# Side-chain changes in a nanobody against a Comamonadaceae globin-like protein

The site on this globin-like protein from Comamonadaceae posed a problem of mixed chemistry. Its helices offered largely nonpolar side chains, interspersed with exposed backbone groups and bordered by charges. A binder had to cover the greasy surface while leaving the polar groups with either a partner or access to water.

Target sequence: MDTTAKRPLDADSITALVYGFYADVRADAQLGPLFDRAIGAHWDAHLARMVDFWSTVALGARSFKGDVFGKHMAVQGVEPGHFAIWLRLWGQRTDALFEPEVARELQQAAQGIARNLFRGYFG

Starting nanobody (VHH) sequence: EVQLVESGGGLVQPGGSLTLSCAASGFPIDLYYLAWYRQAPGKKRELVAYITLVRTTRYMKSVKGRFTISRDNAKNSVYLQMNSLRAEDTAVYYCAARSVFSDDEYWGQGTLVTVSS

Co-folded model of the target and the binder:
Amino acid sequence: MDTTAKRPLDADSITALVYGFYADVRADAQLGPLFDRAIGAHWDAHLARMVDFWSTVALGARSFKGDVFGKHMAVQGVEPGHFAIWLRLWGQRTDALFEPEVARELQQAAQGIARNLFRGYFG
Amino acid sequence: EVQLVESGGGLVQPGGSLTLSCAASGFPIDLYYLAWYRQAPGKKRELVAYITLVRTTRYMKSVKGRFTISRDNAKNSVYLQMNSLRAEDTAVYYCAARSVFSDDEYWGQGTLVTVSS
Repeated sequence: MDTTAKRPLDADSITALVYGFYADVRADAQLGPLFDRAIGAHWDAHLARMVDFWSTVALGARSFKGDVFGKHMAVQGVEPGHFAIWLRLWGQRTDALFEPEVARELQQAAQGIARNLFRGYFG
Repeated sequence: EVQLVESGGGLVQPGGSLTLSCAASGFPIDLYYLAWYRQAPGKKRELVAYITLVRTTRYMKSVKGRFTISRDNAKNSVYLQMNSLRAEDTAVYYCAARSVFSDDEYWGQGTLVTVSS
């Protein structure tokens, strides 16, 4: 039951963050169907790409290559409210795993990414 | 209209210090990896230091402990504090920004640092 132990920011904690966050996404009544439809049978590959992405964003791993904006623009059924849910789930996981300073940096990065994507979808 | 403009270079004696600044315009730096590179005459450009979106930093071996990279997103700027300067640090220093969304990179014009007696 002790889930209050905070983790340092490293490759293992980024993996835990990504896997935990996407488990929360898949369980969400609104985001789950959207992501399952978009990803289909390729969840393992998606999770690996997201670990690479966040490892690059947070650790400078430089393992991610790809067009984040273009790939998201091809996803159908995205609505403005989905961003709010996504950010709330991210906030919950980052708060659970990391000390407040690290969680805040990860949340700010996610907010910037979401704002950029939101502008591309709706703007 | 995107620009990175370096400043703070100059002549300094061995053991001295300089602070390099790089001001970005035309884009907010908050979604960019920021780096300093340097190029000495007749040599390849080399990565000196970088800083991620969450302020994780890395340094080339020869400058670790002497140089500090930092970012100030509110001022749209990145800095390189250079301490204990050596003759081999003489180079043109370039600031660079790489987008998290694509492979796009932006580069400054460079600022000359000369470490000499």

All structures and outcomes described here were computed, and none was measured. Residues are numbered sequentially along each chain, without an antibody numbering scheme.

The starting model engaged the target through all three binding loops, CDR1, CDR2 and CDR3. Each variant was made from, and compared with, the parent sequence, meaning the best design up to that point.

## Arg98 to Gly

The Arg98 to Gly variant looked like a worse binder than the parent sequence in the prediction. In CDR3, Arg98 had sat near the target's Arg62, a potentially repulsive pairing, yet the glycine variant could not be placed reliably on the target. Added loop flexibility may have outweighed any relief of that repulsion.

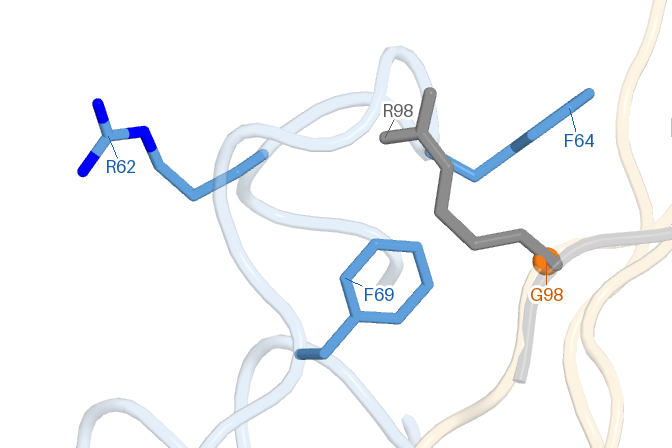
Arg98 to Gly near target Arg62, Phe64 and Phe69, with the old side chain in gray, the new residue in orange and the target's residues in blue. In every panel, a dashed line is a polar contact in that particular model; the description keeps to bonds found in a majority of the models.

## Leu31 to Ser and Thr56 to Trp

Following Leu31 to Ser and Thr56 to Trp, the target was predicted to be bound worse than by the parent sequence. Leu31 in CDR1 had rested against target Gly112, while the binder's Thr56 in CDR2 had hydrogen-bonded to the backbone of target Ala58. No dependable structure emerged, and either lost nonpolar surface or added bulk could have been responsible.

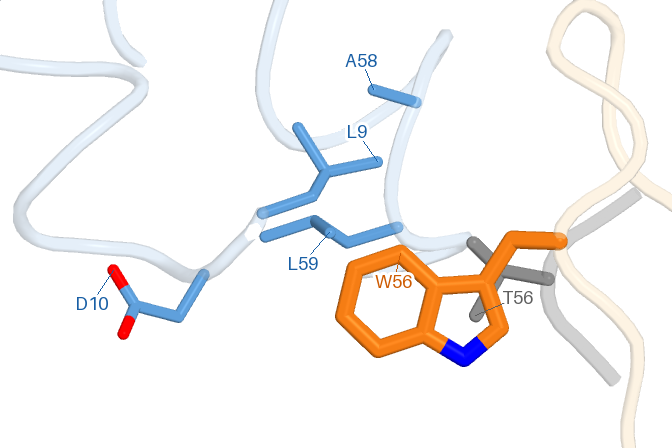
Binder Thr56 to Trp beside target Leu9, Asp10, Ala58 and Leu59.

## Phe101 to Arg

Where Phe101 was changed to Arg, predicted affinity fell sharply. The CDR3 ring had lain against target Val68, Ile113 and Asn116, and the variant had no clear binding mode. Burying a charge in this mostly nonpolar patch was probably costly.

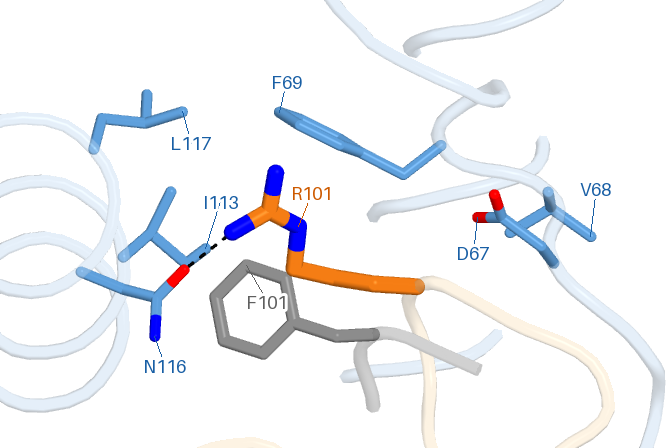
Phe101 to Arg among target Val68, Phe69, Ile113, Asn116 and Leu117.

## Thr56 to Val

With the binder's Thr56 changed to Val, the variant was expected to bind more tightly than the parent sequence. Valine, similar in shape but lacking the hydroxyl, gave up the hydrogen bond to target Ala58 and only grazed that residue and target Leu9. Elsewhere, binder Leu31 gained contact with target Ile113. A methyl group may have been easier to shield from water here, though the sparse local contacts left the reason uncertain. Val56 was carried forward.

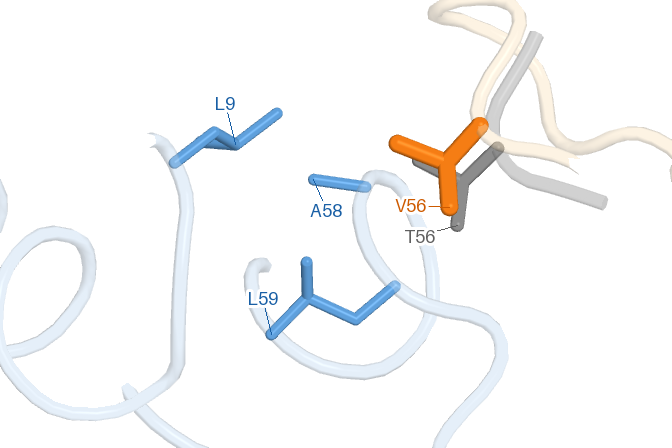
Binder Thr56 to Val beside target Leu9, Ala58 and Leu59.

## Asp103 to Thr

In the model, the Asp103 to Thr variant looked like neither a better nor a worse binder than the parent sequence. The CDR3 aspartate had only brushed target Lys65, and threonine made no lasting contact, suggesting that this charge contributed little. The change was not kept.

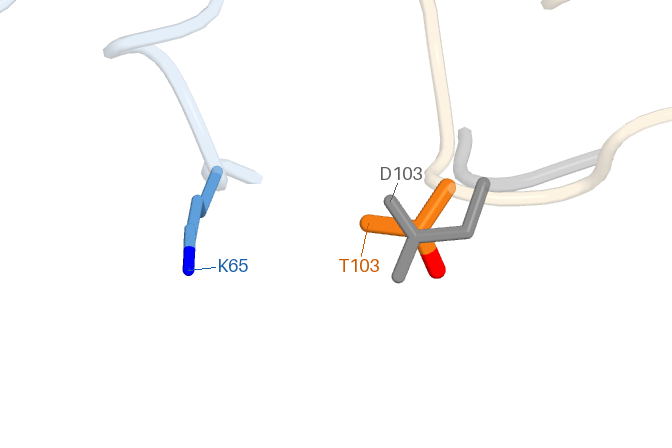
Asp103 to Thr near target Lys65.

## Arg58 to Phe and Val100 to Met

Following Arg58 to Phe and Val100 to Met, computed binding was far worse than for the parent sequence. Arg58 in CDR2 had scarcely reached target Leu59, whereas Val100 in CDR3 had nestled against target Phe53 and Val57. Methionine may have crowded that spot, but the variant's placement was uncertain and neither change was tested alone.

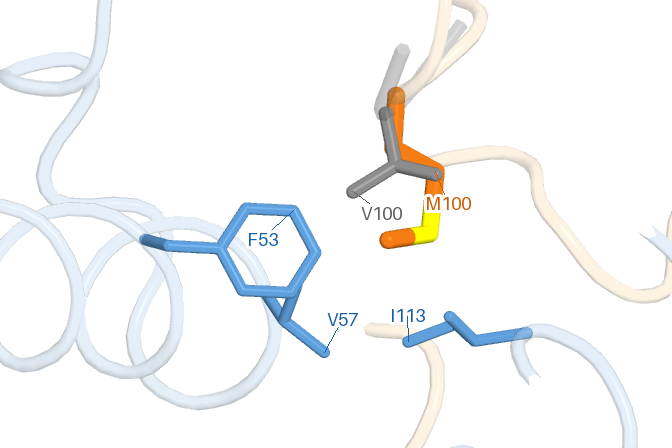
Val100 to Met beside target Phe53, Val57 and Ile113.

## Val54 to His

Where Val54 was changed to His, modelled affinity dropped steeply. This CDR2 valine had fitted against target Ala58, Glu105 and Leu106. Histidine yielded no trustworthy complex, plausibly because its larger, more polar ring did not suit a recess occupied by a small aliphatic group.

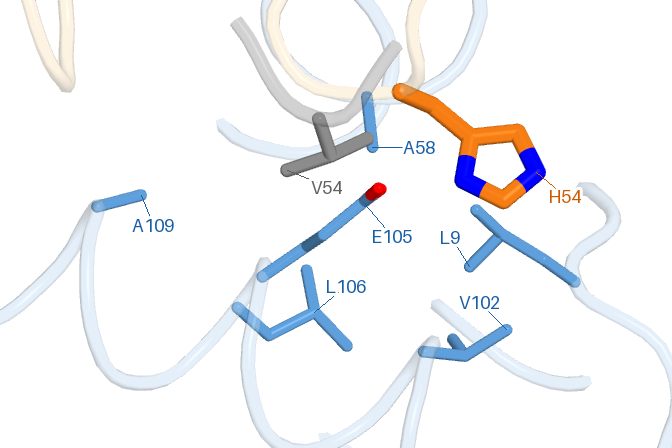
Val54 to His among target Ala58, Glu105, Leu106 and Ala109.

## Phe101 to Arg with Val56 present

The Phe101 to Arg variant, now carrying Val56, was expected to bind far more weakly than the parent sequence. Phenylalanine had still contacted target Val68, Ile113 and Asn116, and arginine again left the binding mode unresolved. The change in CDR2 had evidently not made a charge acceptable here.

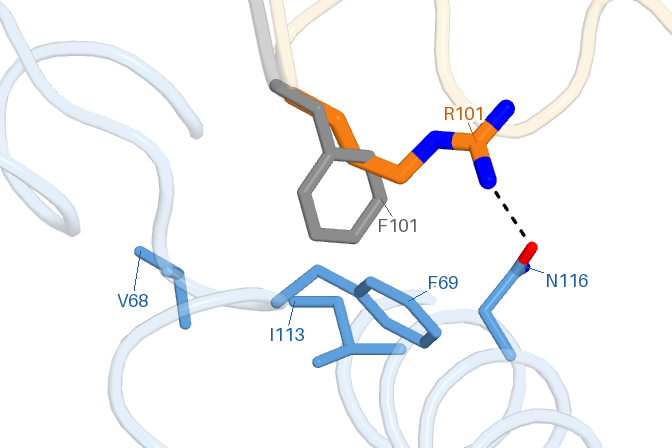
Phe101 to Arg beside target Val68, Phe69, Ile113 and Asn116.

## Val100 to Pro

The Val100 to Pro variant looked like a worse binder than the parent sequence when modelled. Proline kept valine's contact with target Val57 but lost target Phe53. The neighboring binder residue, Phe101, picked up Phe53 while losing target Val68 and Asn116, which suggested that proline's constrained backbone had repositioned this part of CDR3.

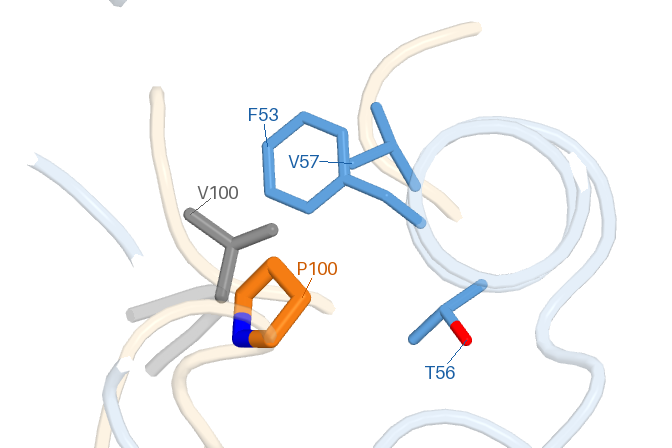
Val100 to Pro beside target Phe53, Thr56 and Val57.

## Thr52 to Lys

Following Thr52 to Lys, the target was predicted to be bound far worse than by the parent sequence. This CDR2 threonine had both hydrogen-bonded to the backbone of target Ala58 and pressed against Ala58 and Leu59. The variant had no reliable placement, and a long, charged lysine probably could not reproduce that close fit.

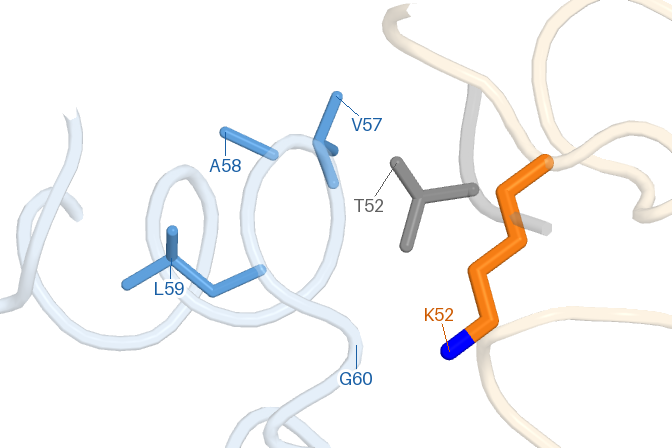
Thr52 to Lys beside target Val57, Ala58, Leu59 and Gly60.

## Tyr50 to His and Arg58 to Asn

Where Tyr50 to His and Arg58 to Asn were combined in CDR2, predicted affinity was preserved. Histidine still covered target Gly60 but lacked tyrosine's hydrogen bond to the backbone of target Leu59, and asparagine lost arginine's faint contact with that leucine. Both interactions appeared dispensable, and the parent sequence stayed unchanged.

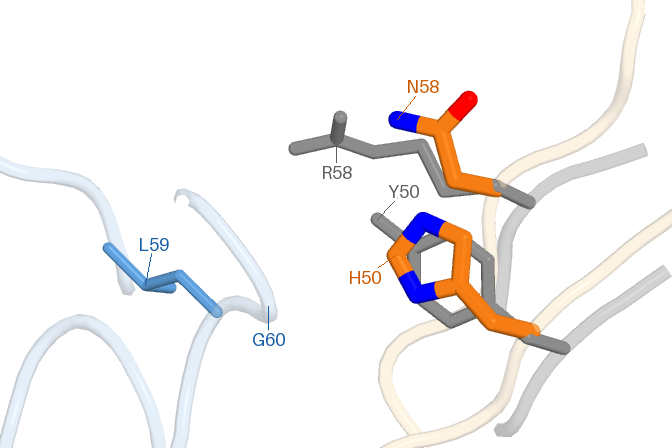
Tyr50 to His and Arg58 to Asn near target Leu59 and Gly60.

## Val54 to Tyr and Val100 to Tyr

The variant with Val54 to Tyr and Val100 to Tyr was expected to bind much more weakly than the parent sequence. Val54 had met target Ala58, Glu105 and Leu106, and Val100 had met target Phe53 and Val57. No convincing complex formed in the model, possibly because one or both rings were too large.

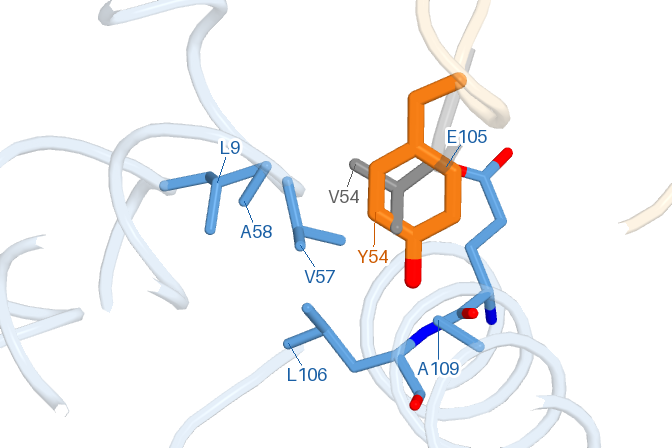
Val54 to Tyr among target Ala58, Glu105, Leu106 and Ala109.

## Tyr50 to Phe and Arg55 to Lys

The variant with Tyr50 to Phe and Arg55 to Lys looked about equal to the parent sequence in predicted binding. Phenylalanine stayed on target Gly60 without the hydrogen bond to target Leu59, again suggesting that the hydroxyl was optional. Lysine, also in CDR2, retained arginine's packing and salt bridge with target Glu105. Neither change was adopted.

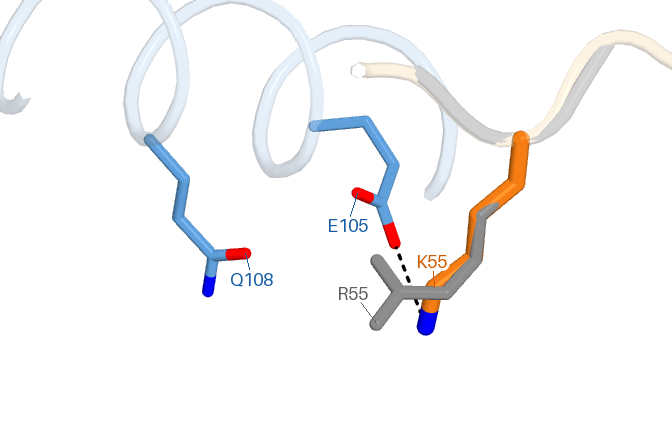
Arg55 to Lys near target Glu105 and Gln108.

## Arg55 to His

Following Arg55 to His, the target was predicted to be bound about as well as by the parent sequence. Histidine still lay against target Glu105, with a hydrogen bond replacing the salt bridge. A polar partner seemed sufficient for that glutamate, and Arg55 was retained.

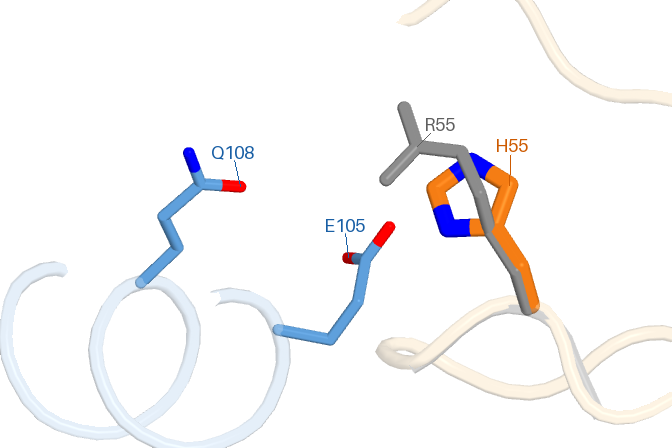
Arg55 to His near target Glu105 and Gln108.

## Leu53 to Lys

Where Leu53 was changed to Lys, computed affinity fell a long way. The CDR2 leucine had leaned on target Val57, while the lysine variant could not be positioned with confidence. Drawing a charged amine out of water onto a nonpolar surface was a likely penalty.

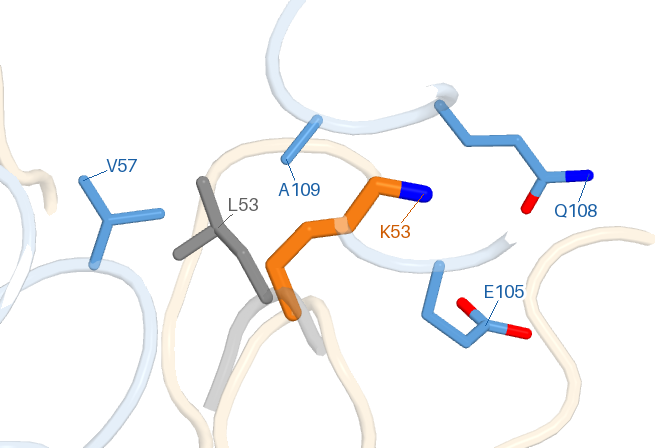
Leu53 to Lys among target Val57, Glu105, Gln108 and Ala109.

## Val54 to Trp and Phe101 to Leu

The variant with Val54 to Trp and Phe101 to Leu was expected to bind far more weakly than the parent sequence. It altered the contacts around target Ala58 and Leu106 and those around target Val68 and Ile113, and gave no dependable structure. Crowding by tryptophan would have matched the other results at binder position 54, but leucine's share remained unknown.

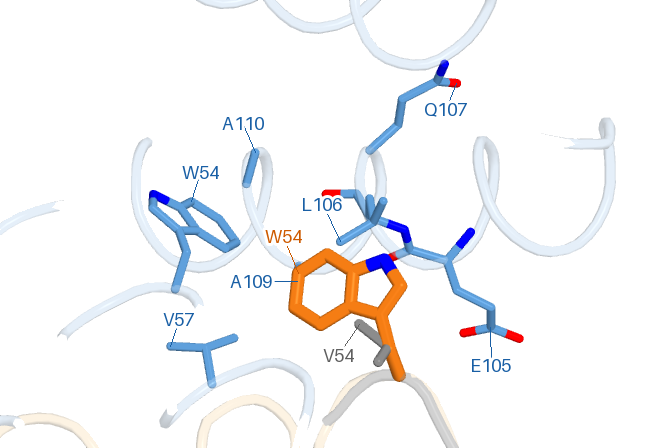
Val54 to Trp, laid onto the parent sequence's pose, among target Trp54, Val57, Glu105, Leu106 and Ala109.

## Tyr33 to Ile

The Tyr33 to Ile variant looked like a far better binder than the parent sequence in the prediction. This CDR1 tyrosine had hydrogen-bonded to the target backbone in the starting model, but in the parent sequence it only skimmed target Thr56, Gly60 and Arg62. Isoleucine packed directly against target Thr56.

Elsewhere, binder Leu53 gained a backbone-to-backbone hydrogen bond with target Val57, binder Arg98 bonded to the backbone of target Gly60, and the binder's own Glu105 formed a salt bridge with target Arg62. A salt bridge between binder Asp30 and target Arg115 was lost. The smaller side chain may have let the loops seat more closely. Ile33 was carried forward.

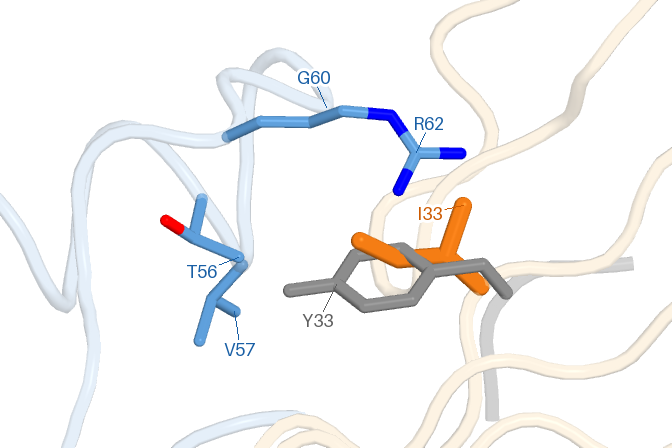
Tyr33 to Ile beside target Thr56, Val57, Gly60 and Arg62.

## Leu31 to Ile and Phe101 to Met

Following Leu31 to Ile and Phe101 to Met, the target was predicted to be bound better than by the parent sequence. Ile31 kept leucine's contacts with target Gly112, Ile113 and Asn116. Met101 kept phenylalanine's contacts, including a backbone hydrogen bond with target Val68, and added packing against target Phe53 and Leu117 and a backbone hydrogen bond with target Phe69.

Binder Asp30 regained its salt bridge and binder Val56 settled against target Ala58, while binder Arg98 and Glu105 lost their links to target Gly60 and Arg62. Flexible methionine may have followed the nonpolar surface better than a rigid ring, although neither change could be credited alone. Both were kept.

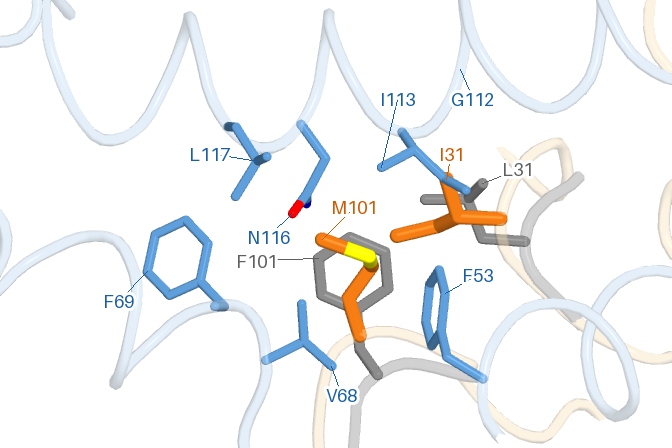
Leu31 to Ile and Phe101 to Met among target Phe53, Val68, Phe69, Gly112, Ile113, Asn116 and Leu117.

## The combined changes and the target's preferences

The best design overall carried Leu31 to Ile, Tyr33 to Ile, Thr56 to Val and Phe101 to Met. Its interface was modelled with confidence, and it was predicted to bind far better than the starting nanobody.

Final sequence: EVQLVESGGGLVQPGGSLTLSCAASGFPIDIYILAWYRQAPGKKRELVAYITLVRVTRYMKSVKGRFTISRDNAKNSVYLQMNSLRAEDTAVYYCAARSVMSDDEYWGQGTLVTVSS

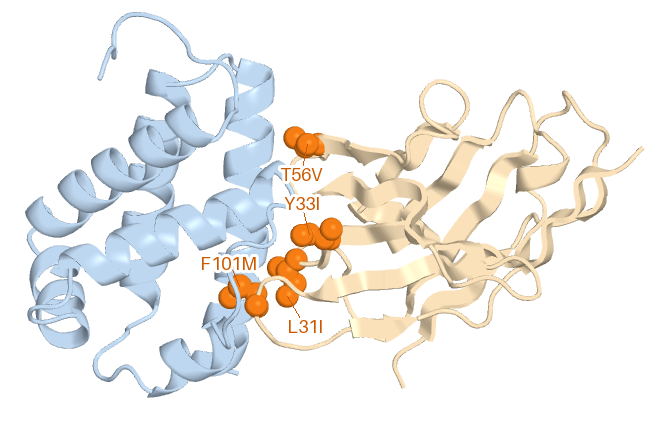
The whole final complex, with the target in pale blue, the binder in pale orange and the side chains that differ from the start as orange spheres.

The predictions favored an interface carried by closely fitting, mostly aliphatic side chains. In CDR2, this meant Thr52 bonding to the backbone of target Ala58, a nonpolar Leu53 and a small Val54, with valine preferred to threonine at position 56. In CDR3, it meant Val100 against target Phe53 and Val57, and a sizeable nonpolar residue at 101. In CDR1, isoleucine was strongly favored over tyrosine at 33, and Ile31 was favored in combination with Met101.

Binder positions 50, 55, 58 and 103 appeared more tolerant, with other rings accepted at 50 and other partners for target Glu105 accepted at 55. The predictions argued against positive charges at binder positions 52, 53 and 101, bulky rings at 54, glycine at 98 and proline at 100. Larger side chains at 100 also looked unfavorable, though they were only tried alongside other changes.